# Shaping a nanobody against a short-chain dehydrogenase

The target was a short-chain dehydrogenase from Bacillales, possibly a single domain of the full enzyme. Its binding site consisted mainly of one face of a helix and the strand beside it. Every structure and binding outcome described here was computed by a predictive model, and none was measured.

Target sequence: MDKTVVITGSNSGIGKAAAFRFAEEGYRVVMACRNLEKSKTVQQEIIKATNHPQIDLLALDISSFESIHRFHSYVNEAYPKIDILTIMQPF

Starting nanobody: QVQLVESGGGLVQSGDSLRLSCTASGRTFGLFKLGWYRQAPGKRRELVADIDIDGDTDYADSVKGRFTISRDNTKDTVYLQMNSLKPEDTAVYYCNAKNEFKQADYWGKGTQVTVSS

This is the structural model for those sequences.
């Protein structure tokens, strides 16, 4: 399976649960989160629990319009095909 | 890791032009905000120009109108066209590549630019 999902706010809550589920289904999971240190811990947790190493981390501040625009440009360059983009609110 | 290699520095006369180049190895430049910084003896390293992944540029006031930054992502290269050079532009020029989304920052070794009167 050669599918990629990008999940914002995926180091806690609903986003973390979604990241786990997509990893269990064999997706490359791109975690886009504000706090990379916390996200690295969650990444390793998912890798260990699912035995699935294709969990990537990106820092993203969704409160900045310019950052979101650059993020879109970045993921289009870094990931030639995005199958699912899921935006989670981090409140 | 990304390795950055600057070229194009040298000794020139006041009023001359130079074009600096910086090439990357190991990763696609299209993922980076690219920049040129300079450091003169006894001074802090300062931003000269940068260009983000969307192509938006920013310049130090002291070089605006004289210097132009550009990027060619197909060649993994960033350029600094330096026109109307002044002795005050004498410095070591450093290439910088910044991955905003991985929070990673890479520097070249620098290339000397010397502008004589």
């Amino acid at each position: 399976m050669d599918k990629t999902v990008v999940i914002t706010g995926s180091n806690s809550g609903i986003g973390k649960a979604a990241a786990f589920r997509f990893a269990e289904e064999g997706y490359r999971v791109v975690m886009a989160c504000r706090n990379l240190e916390k996200s690295k811990t969650v990444q390793q947790e998912i890798i260990k629990a699912t035995n699935h190493p294709q969990i990537d981390l990106l820092a993203l501040d969704i409160s900045s319009f310019e950052s979101i625009h650059r993020f879109h440009s970045y993921v289009n360059e870094a990931y030639p095909k995005i199958d699912i983009l899921t935006i989670m609110q981090p409140f | 890791q990304v390795q950055l290699v600057e070229s194009g520095g040298g000794l020139v006369q006041s009023g001359d032009s130079l074009r600096l180049s910086c090439t990357a190895s190991g990763r696609t430049f299209g993922l980076f905000k690219l920049g040129w910084y300079r450091q003169a003896p006894g001074k802090r390293r300062e931003l000269v120009a940068d260009i983000d992944i969307d192509g938006d540029t920013d310049y130090a006031d002291s070089v605006k109108g004289r210097f132009t930054i550009s990027r060619d992502n197909t060649k993994d290269t960033v350029y600094l066209q330096m026109n109307s050079l002044k002795p005050e532009d004498t410095a070591v020029y450093y290439c910088n590549a910044k991955n905003e989304f991985k929070q990673a920052d890479y520097w070249g070794k620098g290339t000397q630019v010397t502008v004589s009167s």

Residues are numbered sequentially along each chain, without an antibody numbering scheme. The target's helix presented R70, F71, S73, Y74, E77 and A78, while its strand supplied L58 and A59, with L36 nearby.

The nanobody began with all three binding loops engaged. L31 in CDR1 lay against the helix near target E77, and CDR2 gathered around target R70. In CDR3, F101 spanned helix and strand. A script chose the mutations, and each mutant was built from and compared with the current lead, initially this starting design.

## The loops along the helix

The first mutant combined D to G at position 54, N to I at 99, E to K at 100 and F to L at 101. It was far less likely to bind, by the model, and had no reliable placement. Binder E100 had formed a salt bridge with target R70, so lysine may have turned attraction into repulsion. The side chains that hydrogen-bonded to target H69, S73 and Y74 were also gone.

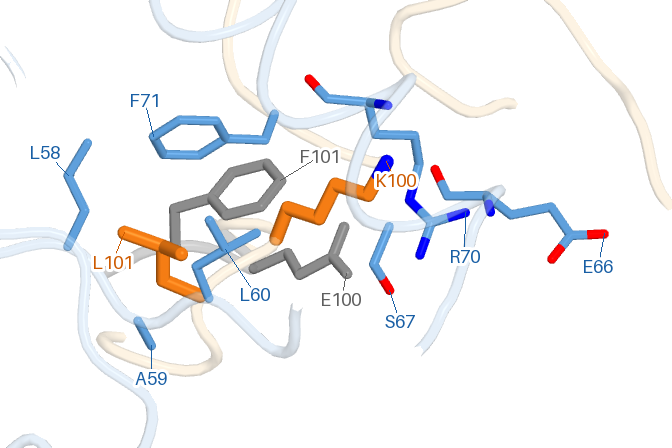
F to L at 101 and E to K at 100, overlaid on the earlier pose near target L58, R70 and F71, with old side chains gray, new ones orange and target residues blue. Only one of the repeated predictions is pictured each time, with dashes for its possible hydrogen bonds; the text counts only contacts that most of the models share.

Next came L to D at position 31, I to F at 53, N to G at 99 and F to Y at 101. These were predicted to destabilize the complex severely, leaving its geometry uncertain. Binder L31 had rested on target Y74, E77 and A78. Aspartate plausibly suited that spot poorly, bringing negative charge beside a glutamate, though its effect was not isolated.

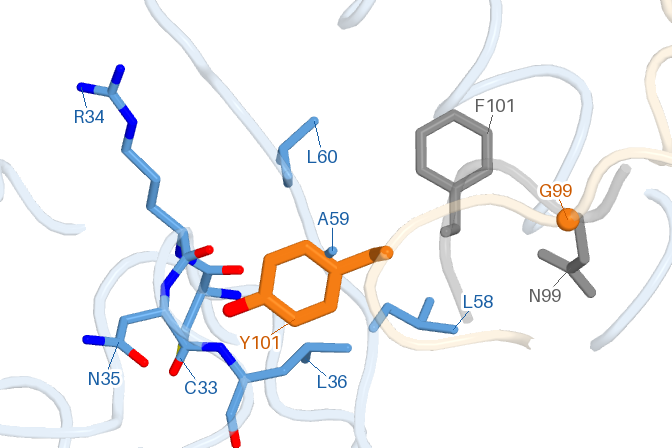
F to Y at 101 and N to G at 99, overlaid on the earlier pose near target L36, L58 and A59.

A mutant with G to A at position 30, L to I at 31, I to Y at 53 and F to P at 101 underperformed badly in silico. No dependable structure emerged. Binder F101 had nestled among target L58, R70, F71 and Y74, with a backbone hydrogen bond to A59. Proline, lacking both an aromatic ring and a backbone NH, could have disturbed either interaction.

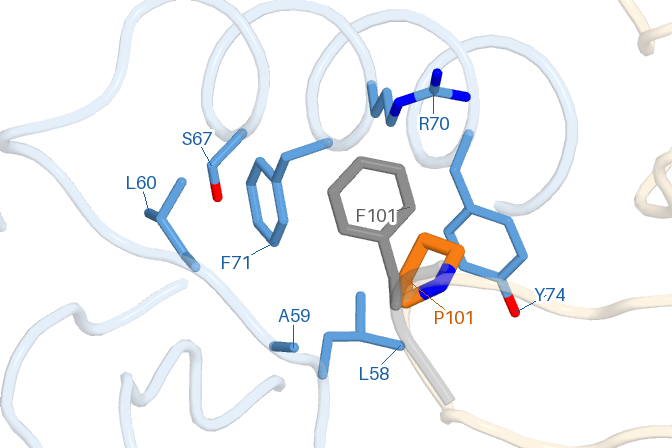
F to P at 101, with target L58, A59, F71 and Y74.

With G to R at position 30 and L to Y at 31, the modelled interface deteriorated. Binder R30 gained a salt bridge to target E77, Y31 hydrogen-bonded to the backbone of target S73, and binder T28 settled against the helix. However, binder D52 lost target R70, and I53 lost target S73 and Y74. The gains in CDR1 apparently did not repay the losses in CDR2.

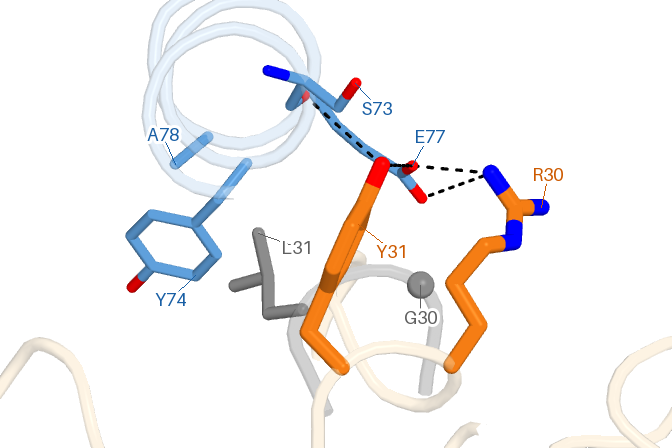
L to Y at 31 and G to R at 30, with target S73, Y74 and E77.

## CDR2 and the strand beside the helix

Changing D to S at position 52 and Q to G at 103 made binding much less likely, by the model, which could not dock the mutant confidently. Binder D52 had touched target R70, and Q103 had lain against target L36 and A59. Both side chains shrank, and glycine may also have loosened CDR3.

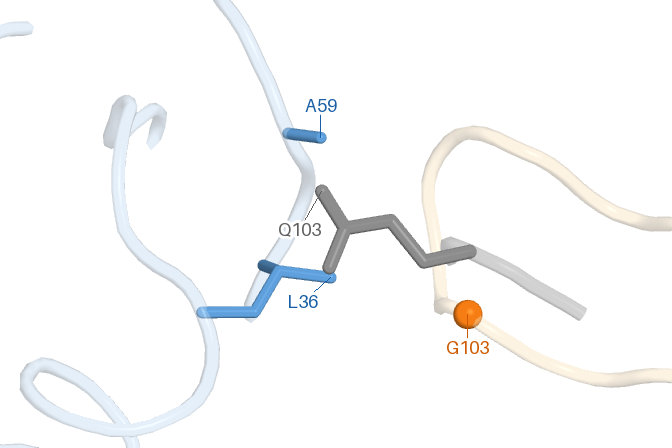
Q to G at 103, with target L36 and A59.

The pairing of I to V at position 53 and F to D at 101 was predicted to destabilize the complex greatly. Its new contacts could not be trusted. Valine trimmed a side chain that had lain along the helix, but the likelier problem was aspartate, since burying a charge among target L58, F71 and Y74 would be costly.

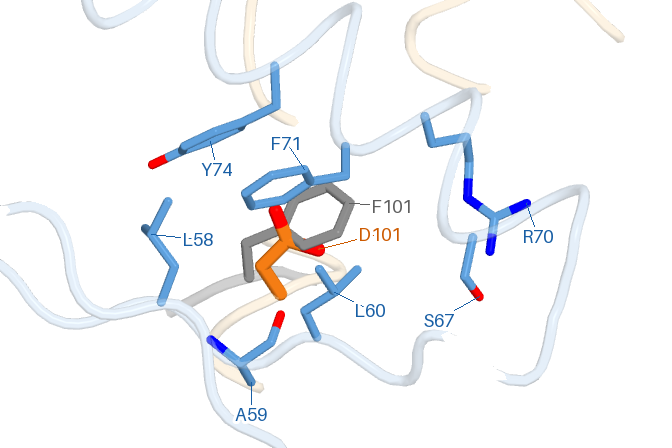
F to D at 101, overlaid on the earlier pose near target L58, F71 and Y74.

Another mutant carried G to R at position 30, I to P at 53, K to T at 102 and Q to G at 103. It underperformed heavily in silico and found no clear binding position. Binder K102 had leaned on target L58, and Q103 on target L36 and A59, so shortening both may have weakened the hold on the strand.

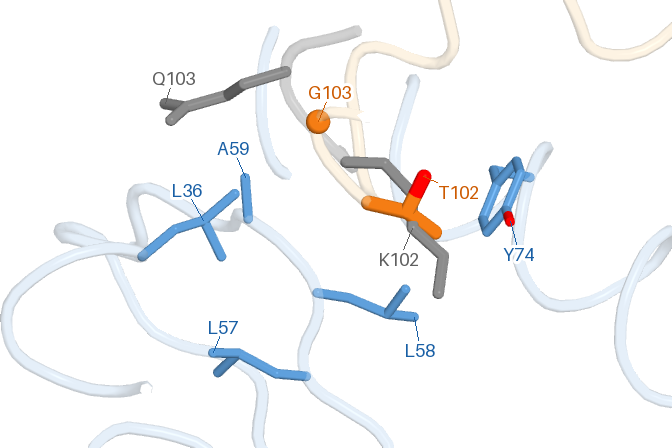
K to T at 102 and Q to G at 103, with target L36, L58 and A59.

## Around target R70 and Y74

After T to K at position 28, D to E at 52, I to V at 53 and N to F at 99, the modelled interface deteriorated. Binder K28 and E52 found no lasting partners, and V53 kept only target R70. F99 still touched target Y74 but could not supply asparagine's hydrogen bond. Binder L31 also slipped from target E77 and A78 toward R70, suggesting poorer coverage of the helix.

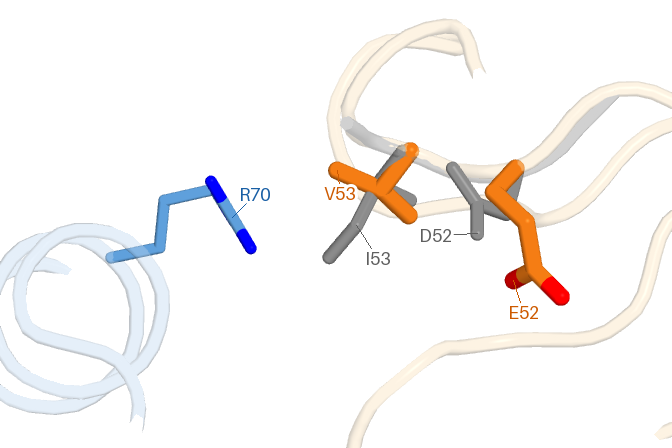
I to V at 53 and D to E at 52 beside target R70, with the old binder overlaid on the new pose.

The mutations L to I at position 31 and D to E at 52 left predicted binding about the same and were not kept. Each preserved its predecessor's chemistry and partners: target Y74, E77 and A78 for I31, and R70 for E52. Binder I53 lost target R70, and D54 lost its hydrogen bond to target S73, at little apparent cost.

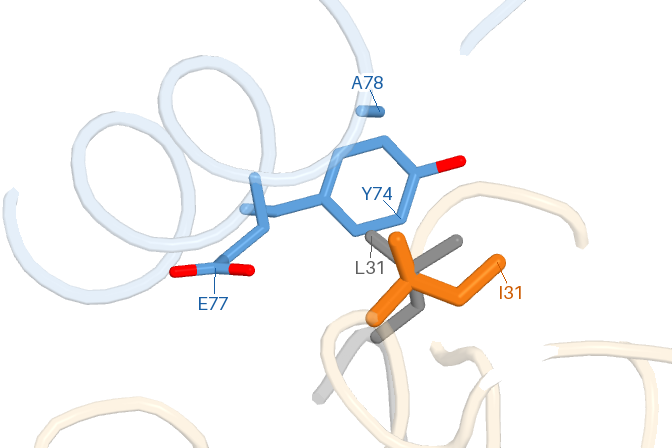
L to I at 31, with target Y74, E77 and A78.

Combining D to S at position 54, N to L at 99, E to W at 100 and Q to F at 103 gave a mutant far less likely to bind, by the model. Its placement was unresolved. Removing the acidic D54 and E100 probably left target R70 poorly matched, and the new rings may have crowded CDR3.

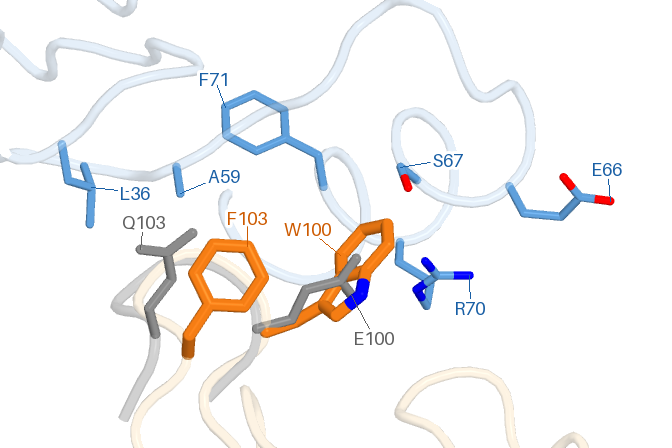
E to W at 100 and Q to F at 103, overlaid on the earlier pose near target L36, A59 and R70.

A mutant with G to R at position 30, L to Y at 31, I to P at 53 and K to T at 102 outperformed in silico and became the current lead. Binder Y31 spread across target R70, S73, Y74 and E77, hydrogen-bonding to E77 and the Y74 backbone. P53 rested on target R70, while R30 and T102 only grazed the surface.

Binder D54 gained a salt bridge to target R70, and E100 a hydrogen bond to target S67. In exchange, D52 lost its contact, and D54 and N99 lost hydrogen bonds to target S73 and Y74, respectively. The same CDR1 pair had underperformed alone, so P53, T102 or both probably allowed a better fit.

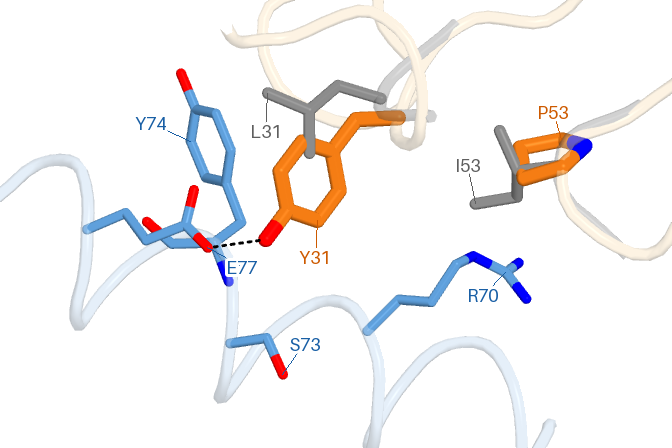
L to Y at 31 and I to P at 53 beside target R70, Y74 and E77, with the old binder overlaid on the new pose.

## Binder positions 31 and 101

On this background, R to Y at position 30, Y to N at 31, F to Y at 101 and Q to I at 103 were predicted to destabilize the complex sharply. No convincing arrangement remained. Asparagine probably covered less of the helix than Y31 had, and an added hydroxyl at 101 may have fitted poorly beside target L58 and F71.

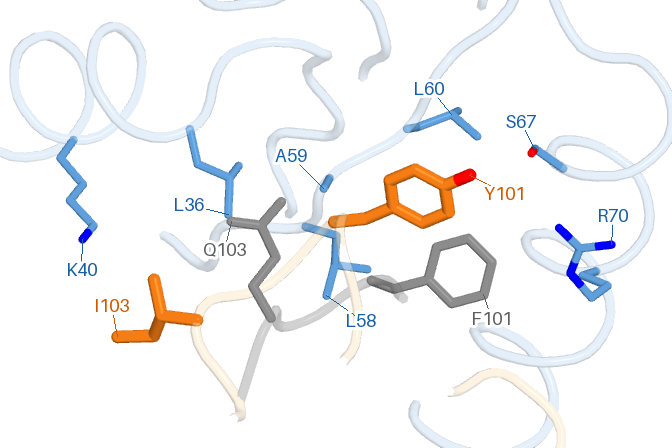
F to Y at 101 and Q to I at 103, overlaid on the earlier pose near target L36, L58 and R70.

Mutating R to V at position 30, Y to I at 31, D to Y at 54 and F to N at 101 also made binding far less likely, by the model. With no trustworthy structure, the cause was uncertain. The mutant had given up both aromatic rings flanking target Y74, along with D54's salt bridge to target R70.

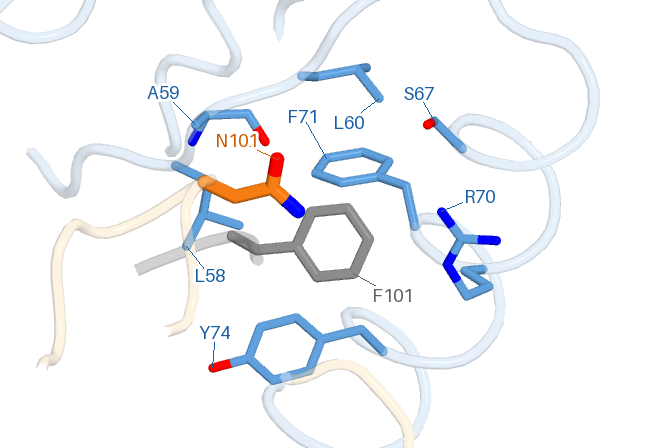
F to N at 101, overlaid on the earlier pose near target L58, F71 and Y74.

With Y to F at position 31 and G to D at 55, the mutant roughly matched the current lead in silico and was not adopted. Binder F31 kept tyrosine's packing without its hydrogen bonds, and D55 had no consistent target partner. This suggested that the ring at 31 mattered more than its hydroxyl.

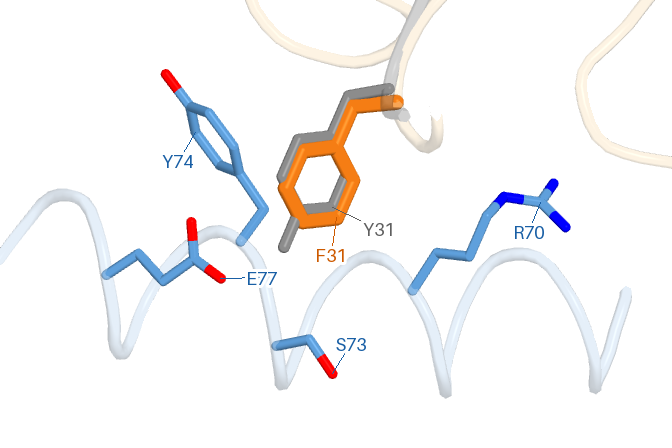
Y to F at 31, with target R70, S73, Y74 and E77.

When Y to F at position 31 came with F to M at 101, the modelled interface deteriorated greatly. Binder M101 kept the backbone bond to target A59 but lost L58, and F31 lost target E77. Binder T28 and N99 gained helix contacts, but P53's packing and D54's salt bridge with target R70 disappeared, as did E100's bond to target S67. Since F31 had just been tolerated, methionine was the likely cause, a flexible chain standing in poorly for a flat ring.

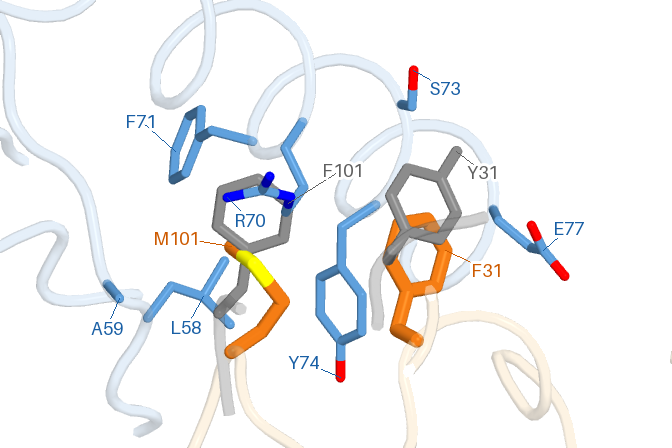
F to M at 101 and Y to F at 31, with target L58, R70, F71 and Y74.

## CDR1 and CDR3 on either side of the site

Together, T to F at position 28 and D to E at 105 were predicted to stabilize the complex, and both joined the current lead. Where T28 had made no regular contact, F28 covered target Y74, E77 and A78, the patch once occupied by binder L31. Binder R27 also gained a hydrogen bond to the backbone of target E77. Position 105 had no steady partner before or after, making F28 the more plausible contributor, though neither mutation was tested alone.

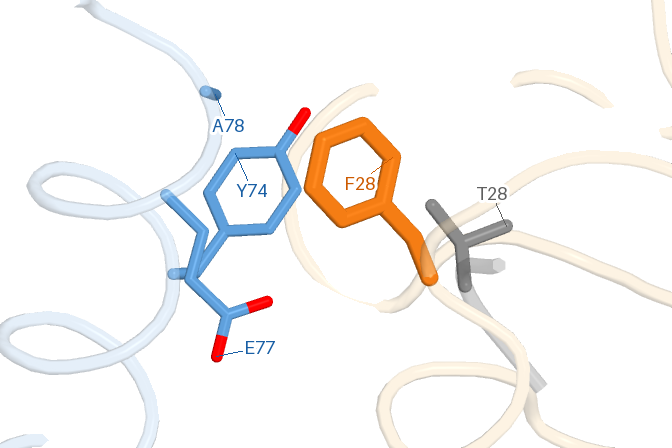
T to F at 28, with target Y74, E77 and A78.

Changing R to K at position 27 and R to A at 30 made little difference to predicted binding, so the current lead stayed. K27 lost the bond to the backbone of target E77, A30 no longer brushed the helix, and Y31 stopped packing against E77. Those peripheral contacts seemed dispensable.

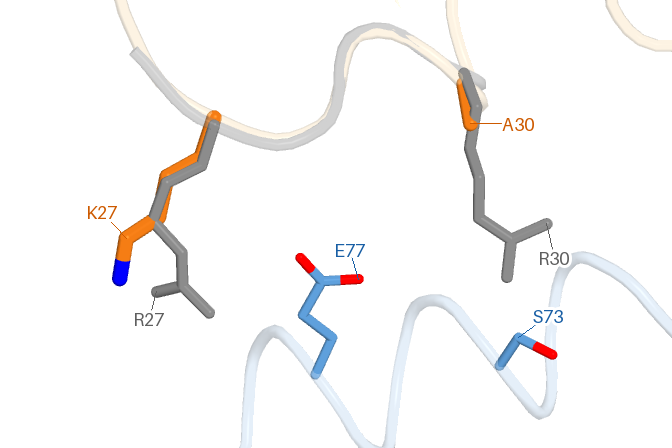
R to A at 30 and R to K at 27, with target S73 and E77.

A mutant with R to L at position 27, Y to D at 31, F to I at 101 and Q to G at 103 underperformed by a wide margin in silico. It could not be positioned reliably. Stripping Y31 from the helix while altering F101 and Q103 at the strand probably undermined both sides of the interface.

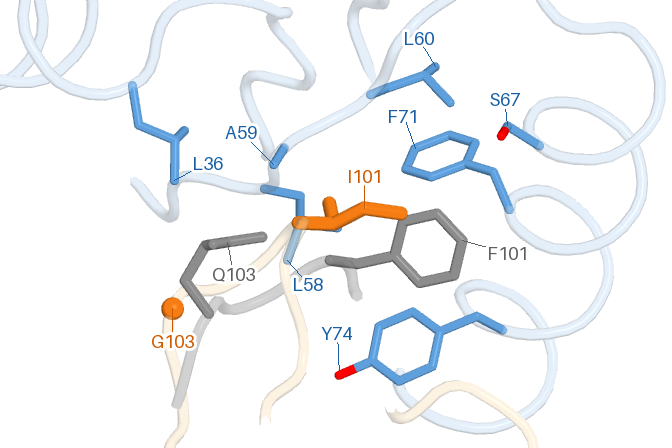
F to I at 101 and Q to G at 103, overlaid on the earlier pose near target L36, L58 and F71.

## The whole interface

The best design carried F28, R30, Y31, P53, T102 and E105. It far outperformed the starting nanobody in silico, and its interface was predicted with confidence.

Final nanobody: QVQLVESGGGLVQSGDSLRLSCTASGRFFRYFKLGWYRQAPGKRRELVADIDPDGDTDYADSVKGRFTISRDNTKDTVYLQMNSLKPEDTAVYYCNAKNEFTQAEYWGKGTQVTVSS

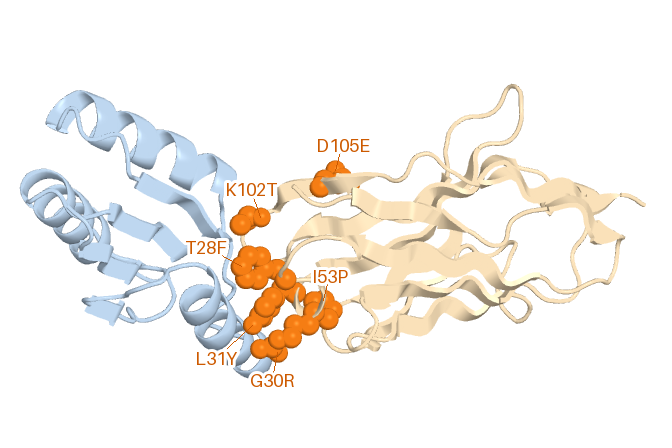
The final complex, with the target pale blue, the binder pale orange and side chains that differ from the start as orange spheres.

The predictions favored phenylalanine at binder position 101, set among target L58, R70, F71 and Y74, with its backbone bonded to A59. Every mutant that replaced it fared far worse, although all carried other mutations. They also favored aromatic rings at 28 and 31 along the helix. Tyrosine or phenylalanine served at 31, in the company of P53 and T102.

Around target R70, the preferred designs kept acidic side chains at binder positions 54 and 100. They also kept Q103 against target L36 and A59, while positions 27, 30 and 55 tolerated the changes that had little effect on nearby packing. The predictions argued against replacing F101, removing the acids near R70, or placing a small polar residue at 31 or glycine at 103, though each warning came from mutations made in combination.